The target is the addiction module toxin RelE, from the Terrabacteria group.

Target sequence: MPEFQLVPSKRFEDDFRELPKKIQSQVLKALDRIKTDPYHGQKLRGVKIGQYRYRVGDYRIRYDIERLAIYLHVVRHRSEVYRK

Starting antibody Fv, numbered sequentially along each chain: VH: QVQLVQSGAEVKKPGASVKVSCKASGYDFTSSYMNWVRQAPGQGLEWMGEINASNGETYYDEKFQGRVTMTRDTSISTAYMELSRLRSDDTAVYYCARSTFLDPYSLQYWGQGTTVTVSS VL: DIQMTQSPSFLSASVGDRVTITCRASQSVDVFLAWYQQKPEKAPKRLIYKISSLSSGVPSRFSGSGSGTEFTLTISSLQPEDFATYYCQQSQSKPQTFGQGTKLEIK

Here is the predicted structure of the unmutated complex.
């Protein structure tokens, strides 16, 4: 079976490291699920980057899918404005 | 691929200082933490602290607070650990180590180790 | 600080045996548990991270399990090259801490 590969951005890595430890644990589990089925995330329209969204409690993972690569862009609290 | 190369063995007198270097290659040095772990002869592994290679922020185990300084030079992808006021029980192999993204706190990549011997 | 206690401290076994090493944390470490193998005069090598994820290049006879405060490393069919000292490590909280080690000798 072909397997998707996670490709984190530097911004995603920085976001992740600043998360509370409990949220980091939940995000790591969510990344396993995203890698298994990246299309389970909600597809968003009208955005240029991070067209897929995956919920982790009050946080959101934003990513894009290209062939077998999953580009992780940010993980932010749902109340934060995503800035590009 | 990812490689961590440390400076050579050191022999020091009590009261002196030692500075160990760890040169990184094969990844974006500024996107990770560098950890320092030591191992006294016949003993287990002892975590000393970490430095954020991007901004230079550090966290030291309290056992070393006031004696250890961790720094980095991003222009040459090199981390440093300096331990001052050396005692004979600081005799150990000192390792640098870093994690990968998918497990940002476990230590997948290790330097070869630097033996520091403190004797009178 | 979170204390990590391994058992046994010393283990002798034959090639082909199933070997289990246990690690107990003084507090929950969630998923932040890793296992390392160290051979004499070498740097540690990570075997397992996130409790049960096998590091690249590590033989499939190695596996990890557990949750919360109790964890195990299993070698399903011991090989001569598995002579080493094994450490568990928590990274739930700083300072990060290692177990005291388990020395595995092959009969």
């Amino acid at each position: 079976m072909p397997e998707f590969q996670l490709v984190p951005s530097k911004r995603f890595e920085d976001d992740f490291r600043e998360l509370p430890k409990k949220i980091q644990s939940q995000v790591l589990k969510a990344l396993d699920r995203i890698k298994t089925d990246p299309y389970h995330g909600q597809k968003l329209r009208g955005v240029k980057i991070g067209q897929y969204r995956y919920r982790v409690g009050d946080y959101r993972i934003r990513y894009d899918i290209e062939r077998l690569a999953i580009y992780l862009h940010v993980v932010r609290h749902r109340s934060e404005v995503y800035r590009k | 691929q990812v490689q961590l190369v440390q400076s050579g063995a050191e022999v020091k007198k009590p009261g002196a200082s030692v500075k160990v270097s760890c040169k990184a290659s094969g990844y974006d040095f500024t996107s990770s933490y560098m950890n320092w772990v030591r191992q006294a002869p016949g003993q287990g592994l002892e975590w000393m602290g970490e430095i954020n290679a991007s901004n230079g922020e550090t966290y030291y185990d309290e056992k070393f607070q006031g004696r250890v300084t961790m720094t980095r030079d991003t222009s040459i992808s090199t981390a440093y650990m300096e331990l001052s006021r050396l005692r004979s029980d600081d005799t150990a192999v000192y390792y640098c180590a870093r994690s990968t993204f998918l497990d940002p706190y476990s230590l997948q990549y290790w330097g070869q180790g630097t033996t520091v011997t403190v004797s009178s | 600080d979170i204390q990590m206690t391994q058992s046994p401290s010393f283990l002798s076994a034959s090639v082909g045996d199933r070997v289990t090493i246990t690690c107990r944390a003084s507090q929950s470490v969630d998923v932040f548990l890793a296992w390392y193998q160290q051979k004499p005069e070498k740097a540690p090598k990570r075997l397992i991270y996130k409790i049960s994820s096998l590091s690249s290049g590590v033989p499939s006879r190695f596996s990890g399990s557990g949750s919360g405060t109790e964890f195990t490393l299993t070698i399903s069919s011991l090989q001569p090259e598995d002579f080493a000292t094994y450490y568990c490590q928590q990274s739930q909280s700083k300072p990060q801490t290692f177990g005291q080690g388990t020395k595995l000798e092959i009969k």

All structures and changes in binding described here are computed predictions, not measurements.

The first design combines VH S31R with VL K50H. The serine, in CDR-H1, only grazes target E13, while the lysine, in CDR-L2, rests against target L28 and forms a salt bridge with target D32. The variant gives predicted affinity on a par with the start, which remains the current lead. The arginine reaches target K10, E13 and R17, but the histidine gives up the D32 bridge, so a gain and a loss may cancel.

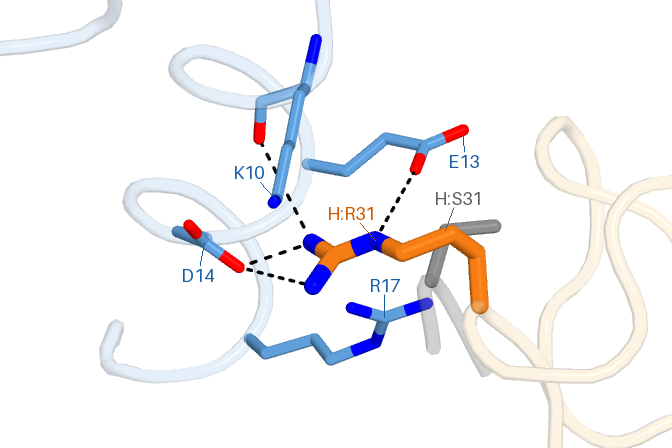
VH S31R, with the old side chain in gray, the new one in orange, and target K10, E13, D14 and R17 in blue. These views use one predicted model apiece and draw its polar contacts as dashes; a bond that most other predictions lack is treated as absent in the text.

Next comes VH T30D with VL V31S. The threonine brushes target K10, and the valine, in CDR-L1, lies against target S25. This variant is dropped, as it is predicted to bind far worse. No reliable bound structure emerges, so there are no new contacts to inspect. Loss of the valine's nonpolar surface is one possible cause.

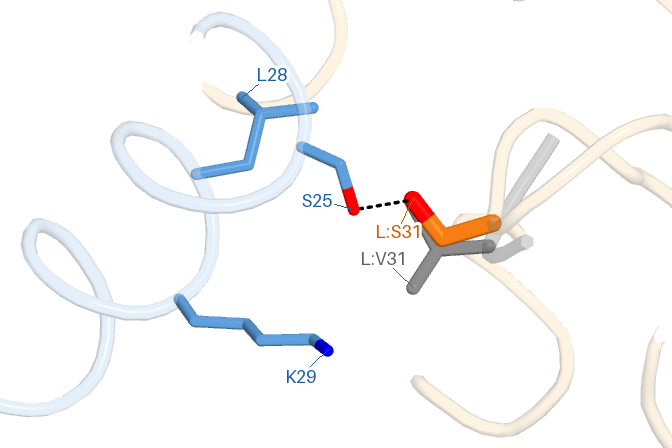
VL V31S beside target S25, L28 and K29.

VL F32D/S91W changes a ring that lies across target K21, S25 and L28, and a CDR-L3 serine with a backbone hydrogen bond to K21. The predicted effect on binding is strongly negative. The complex cannot be modelled with confidence. Putting a charge beside a leucine could be costly, as could crowding in a tryptophan.

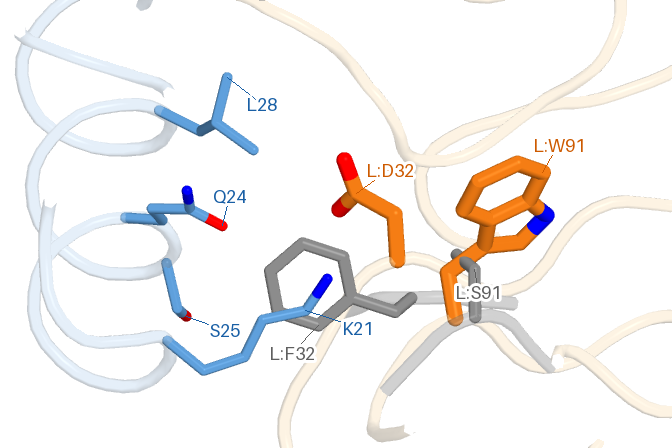
VL F32D/S91W laid onto the current lead's pose, with target K21, Q24, S25 and L28.

Consider VH Y33D with VL V31I. The CDR-H1 tyrosine leans on target R17, and the valine touches target S25. The computed call is better binding, and this becomes the current lead. The aspartate forms a salt bridge with R17, and the longer isoleucine extends from S25 to target L28 and K29 along the same helix. Charge pairing and fuller packing are both plausible causes, and this design cannot separate them.

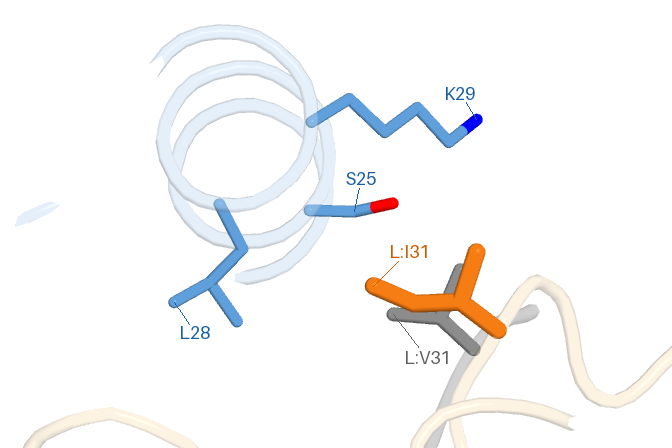
VL V31I with target S25, L28 and K29.

VL K50M/Q92H replaces the lysine paired with target D32 and a CDR-L3 glutamine that makes a backbone hydrogen bond to target K21. The result is a large loss of predicted affinity. There is no dependable pose to examine, but methionine cannot form a salt bridge, which may account for part of the loss.

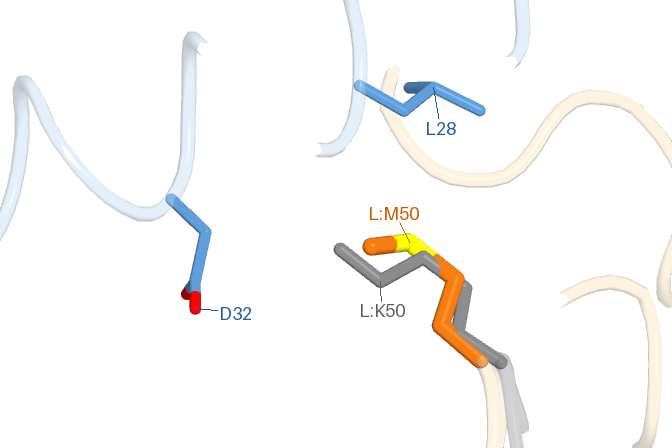
VL K50M near target L28 and D32.

Now take VH S31D with VL D30G. In the current lead, the serine has a backbone hydrogen bond to target R17, and the aspartate hydrogen-bonds to target S25 and pairs with target K29. Expected to bind far worse, this variant is discarded. Its placement on the target is uncertain. Glycine removes the side chain behind those VL contacts, and the new VH aspartate may be repelled by target E13.

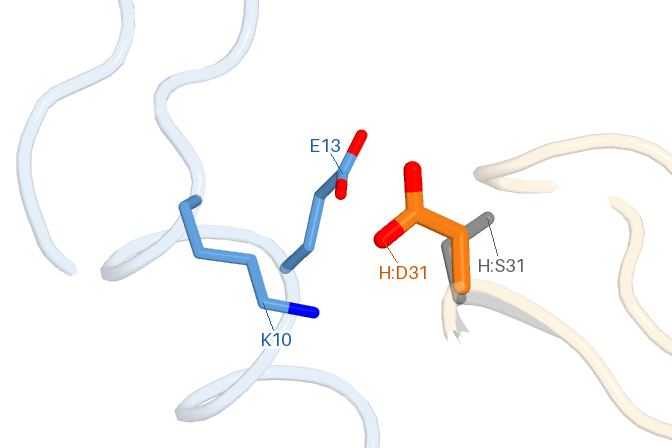
VH S31D laid onto the current lead's pose, with target K10 and E13.

VH P104G is a single mutation in CDR-H3, where the proline sits against target F16. Its effect on predicted binding is strongly positive, and it joins the current lead. The glycine only skims target L28, but other residues adjust. VH Y105 now meets F16, giving up its contacts with target K21 and Q24, while VL F32 regains L28 and VL Q92 settles against K21. Removing the rigid proline ring probably gives the loop room and freedom to seat its neighbours better.

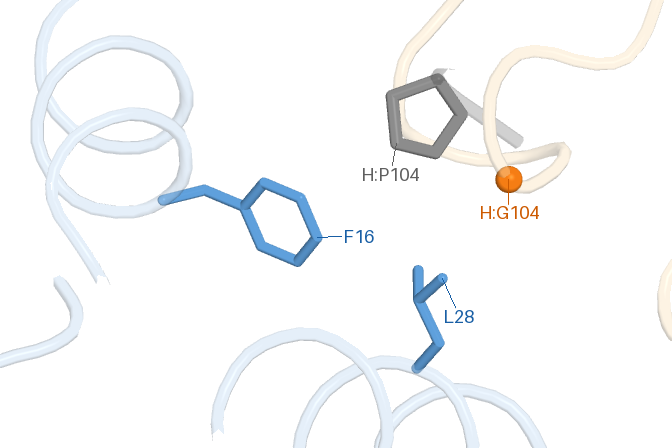
VH P104G with target F16 and L28.

VL L33F enlarges a CDR-L1 residue that has no lasting contact with the target. The call is no real difference in predicted binding, so the leucine stays. The phenylalanine does not engage the target either, and the backbone hydrogen bond from VL S91 to target K21 disappears at little apparent cost.

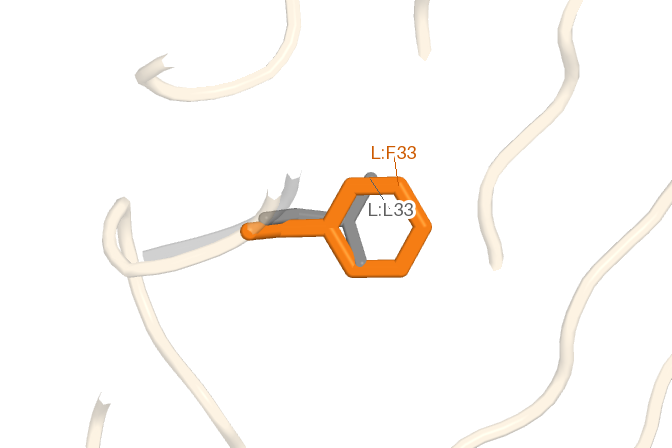
VL L33F, with no target residue close enough to be drawn.

The next design joins VH Q108E to VL D30S. The CDR-H3 glutamine makes no steady target contact, whereas the aspartate engages target S25 and K29. Predicted affinity falls sharply. The glutamate also stays clear of the target, and the serine keeps the S25 hydrogen bond but not the K29 bridge. VL F32 loses target K21 and S25, and VL S91 loses K21, so a wider loosening of VL may be responsible.

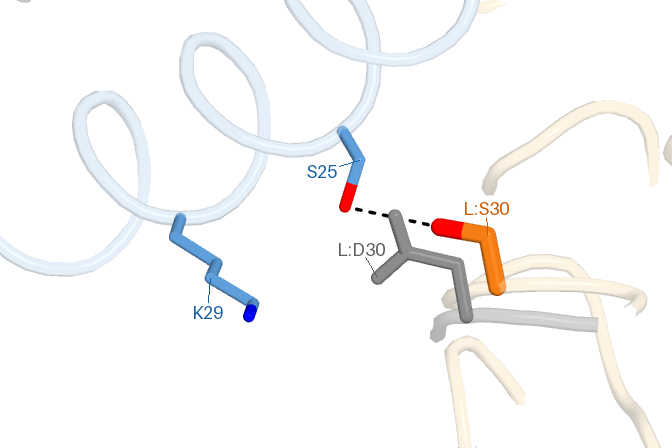
VL D30S with target S25 and K29.

VL I31Q/Q92E alters the isoleucine lying on target S25 and K29 and the glutamine lying on target K21. This variant is set aside, with far weaker modelled binding. Yet the new glutamine hydrogen-bonds to S25, and the glutamate forms a salt bridge with K21. Meanwhile VL F32 loses K21 and S25, and VL K50 loses target L28. Polar contacts compete with water, and these may not repay the lost packing.

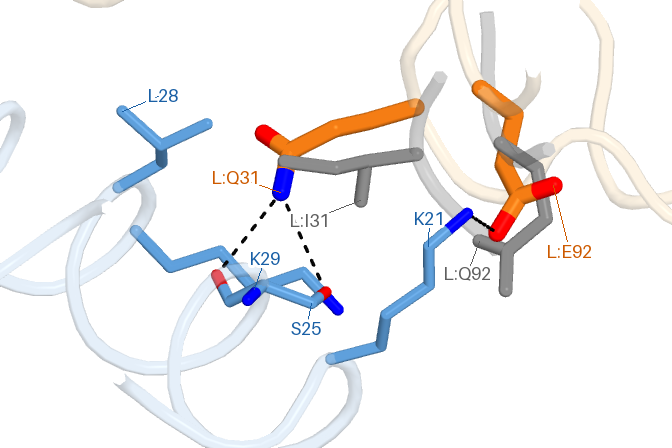
VL I31Q/Q92E with target K21, S25, L28 and K29.

VH D33Y/F101I restores tyrosine in place of the aspartate paired with target R17, and replaces a CDR-H3 ring touching target P8, F12, E13 and F16. The predicted effect on binding is neutral, and the current lead stands. The tyrosine trades the salt bridge for packing and a hydrogen bond with R17, and the isoleucine keeps the ring's partners except P8. Either both mutations matter little or they offset each other.

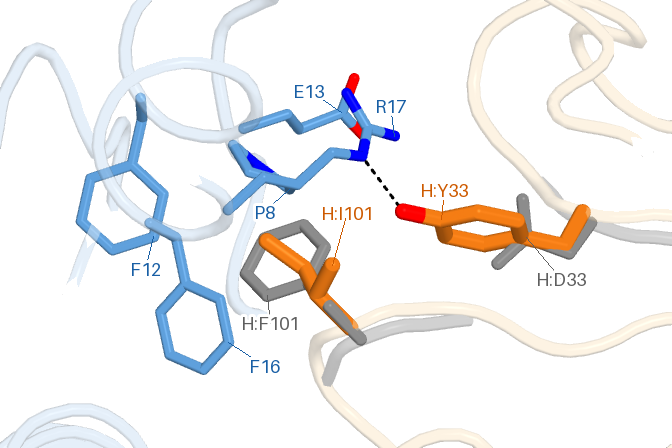
VH D33Y/F101I with target P8, F12, E13, F16 and R17.

VL F32Y/K94V adds a hydroxyl to the ring on target K21, S25 and L28, and replaces a CDR-L3 lysine with no stable target contact. The computed call is far worse binding. No trustworthy pose results. The hydroxyl may fit poorly against the helix, though an indirect role for the lysine cannot be excluded.

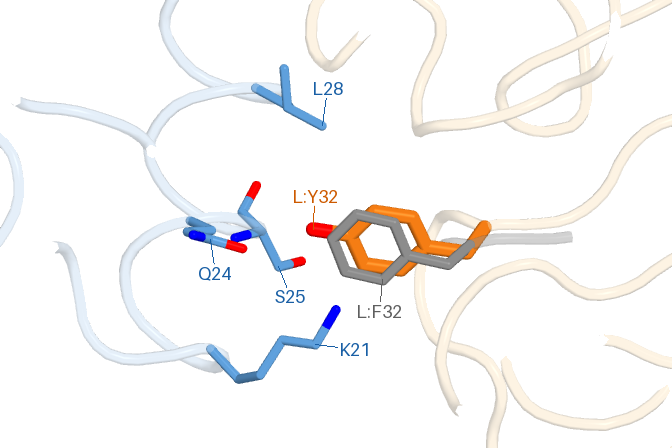
VL F32Y with target K21, Q24, S25 and L28.

VL I31S, on its own, changes the isoleucine resting on target S25 and K29. The variant loses predicted affinity. The serine hydrogen-bonds to S25, but VL D30 loses its hold on S25 and K29, and VH L102 leaves target L6. This suggests that nonpolar bulk here also helps to position other contacts.

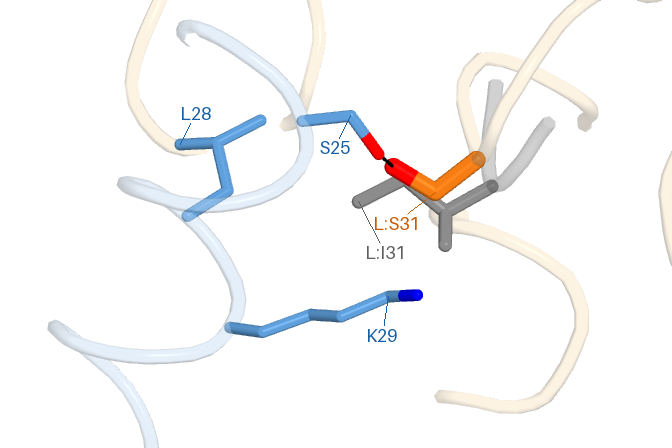
VL I31S with target S25, L28 and K29.

VH F101I/Q108D again replaces the ring on target P8, F12, E13 and F16, this time along with the glutamine that stays off the target. Predicted to bind better, this variant is kept as the current lead. The isoleucine covers F12, E13, F16 and R17 of the target helix, and VH Y105 recovers its hydrogen bond to target Q24, although VL D30 and I31 let go of target K29. A branched side chain may suit this helix. The aspartate makes no steady contact, but could help through loop shape or longer-range charge effects.

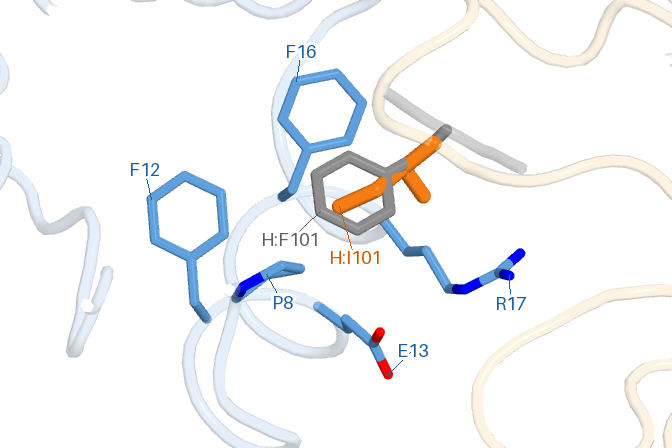
VH F101I with target P8, F12, E13, F16 and R17.

VH T30W/L102V changes a threonine now hydrogen-bonded to target K10 and a CDR-H3 leucine nestled against L6 and P8 on a target strand. The effect on modelled binding is strongly negative. The bound arrangement is unresolved. Tryptophan may be too bulky for its polar site, or valine too short to reach the strand.

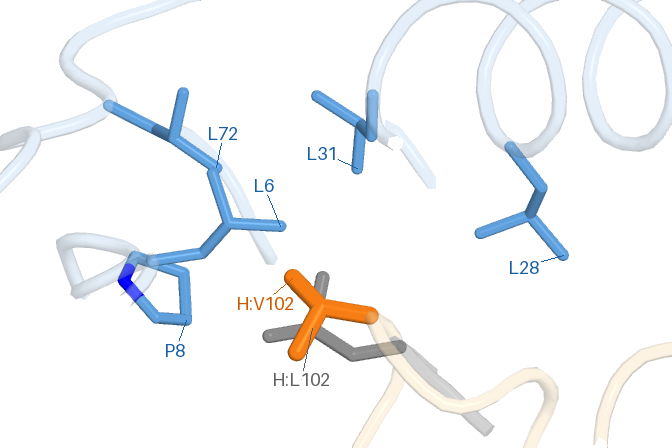
VH L102V with target L6, P8, L28, L31 and L72.

Another design pairs VH S31R with VL F32A. The serine lightly touches target K10 and E13, and the ring spans target K21, Q24, S25 and L28. The call is far weaker predicted binding. The arginine bridges to E13 and hydrogen-bonds to the backbone of target P8, but VH D28 loses its bridge to K10, and the alanine has no steady partner. Since this arginine was tolerated in the first design, the missing ring is the likelier cause.

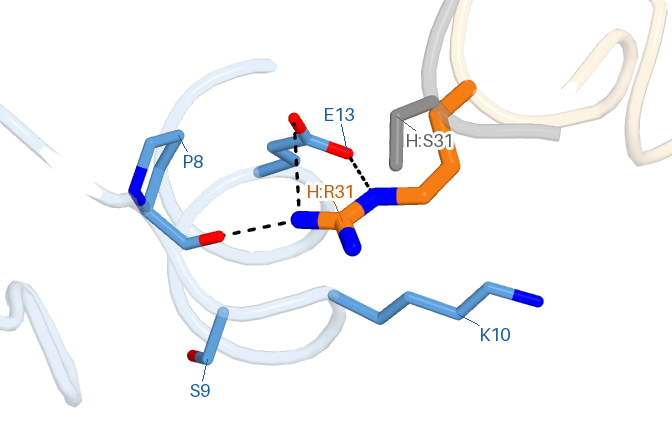
VH S31R with target P8, S9, K10 and E13.

Take VH Y105F with VL I31P. The tyrosine touches target F16 and hydrogen-bonds to target Q24, and the isoleucine meets target S25 and L28. The variant shows a large loss of predicted affinity and cannot be placed reliably. Phenylalanine lacks the hydrogen-bonding hydroxyl, and proline may distort CDR-L1, so either could contribute.

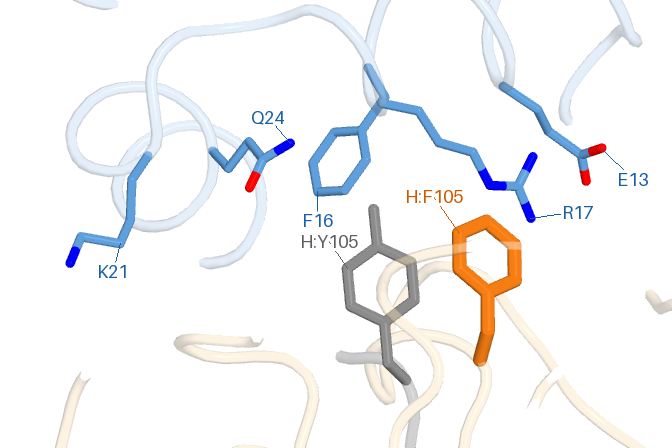
VH Y105F with target E13, F16, R17, K21 and Q24.

The best design overall carries VH Y33D/F101I/P104G/Q108D and VL V31I. Its interface is modelled with confidence, and it is predicted to bind far better than the start.

Final sequence: VH: QVQLVQSGAEVKKPGASVKVSCKASGYDFTSSDMNWVRQAPGQGLEWMGEINASNGETYYDEKFQGRVTMTRDTSISTAYMELSRLRSDDTAVYYCARSTILDGYSLDYWGQGTTVTVSS VL: DIQMTQSPSFLSASVGDRVTITCRASQSVDIFLAWYQQKPEKAPKRLIYKISSLSSGVPSRFSGSGSGTEFTLTISSLQPEDFATYYCQQSQSKPQTFGQGTKLEIK

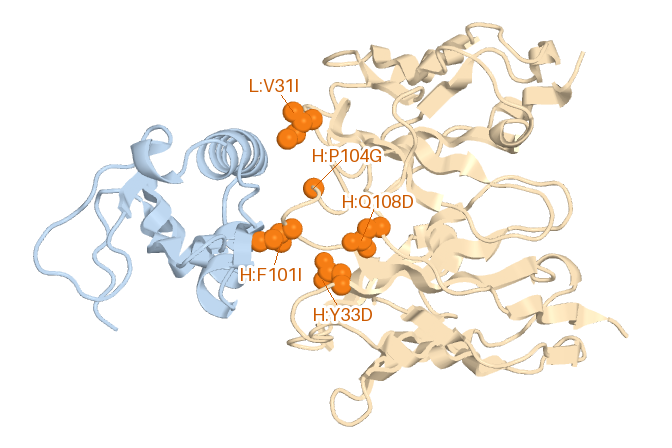
The final complex, with the target in pale blue, the binder in pale orange and the side chains that differ from the start as orange spheres.

Against this target, the predictions favor nonpolar packing bordered by complementary charges. In CDR-H3, that means a hydrophobic residue such as isoleucine at VH 101 for target F12 and F16, leucine at VH 102 for target L6 and P8, and tyrosine at VH 105 for target F16 and Q24. Glycine in place of proline at VH 104 is the clearest single gain. In CDR-L1, VL I31 and F32 cover the target helix around S25 and L28. At the edges, the favored design sets VH D28 and T30 by target K10, VH D33 by target R17, VL D30 by target S25 and VL K50 by target D32, though none of these is tested alone.

The predictions disfavor serine at VL 31. On the less direct evidence of paired mutations, they also argue against glutamine or proline there, and against replacing VL D30, F32 or K50. Above all, they discourage adding a hydrogen bond or salt bridge at the expense of VL's packing along that helix.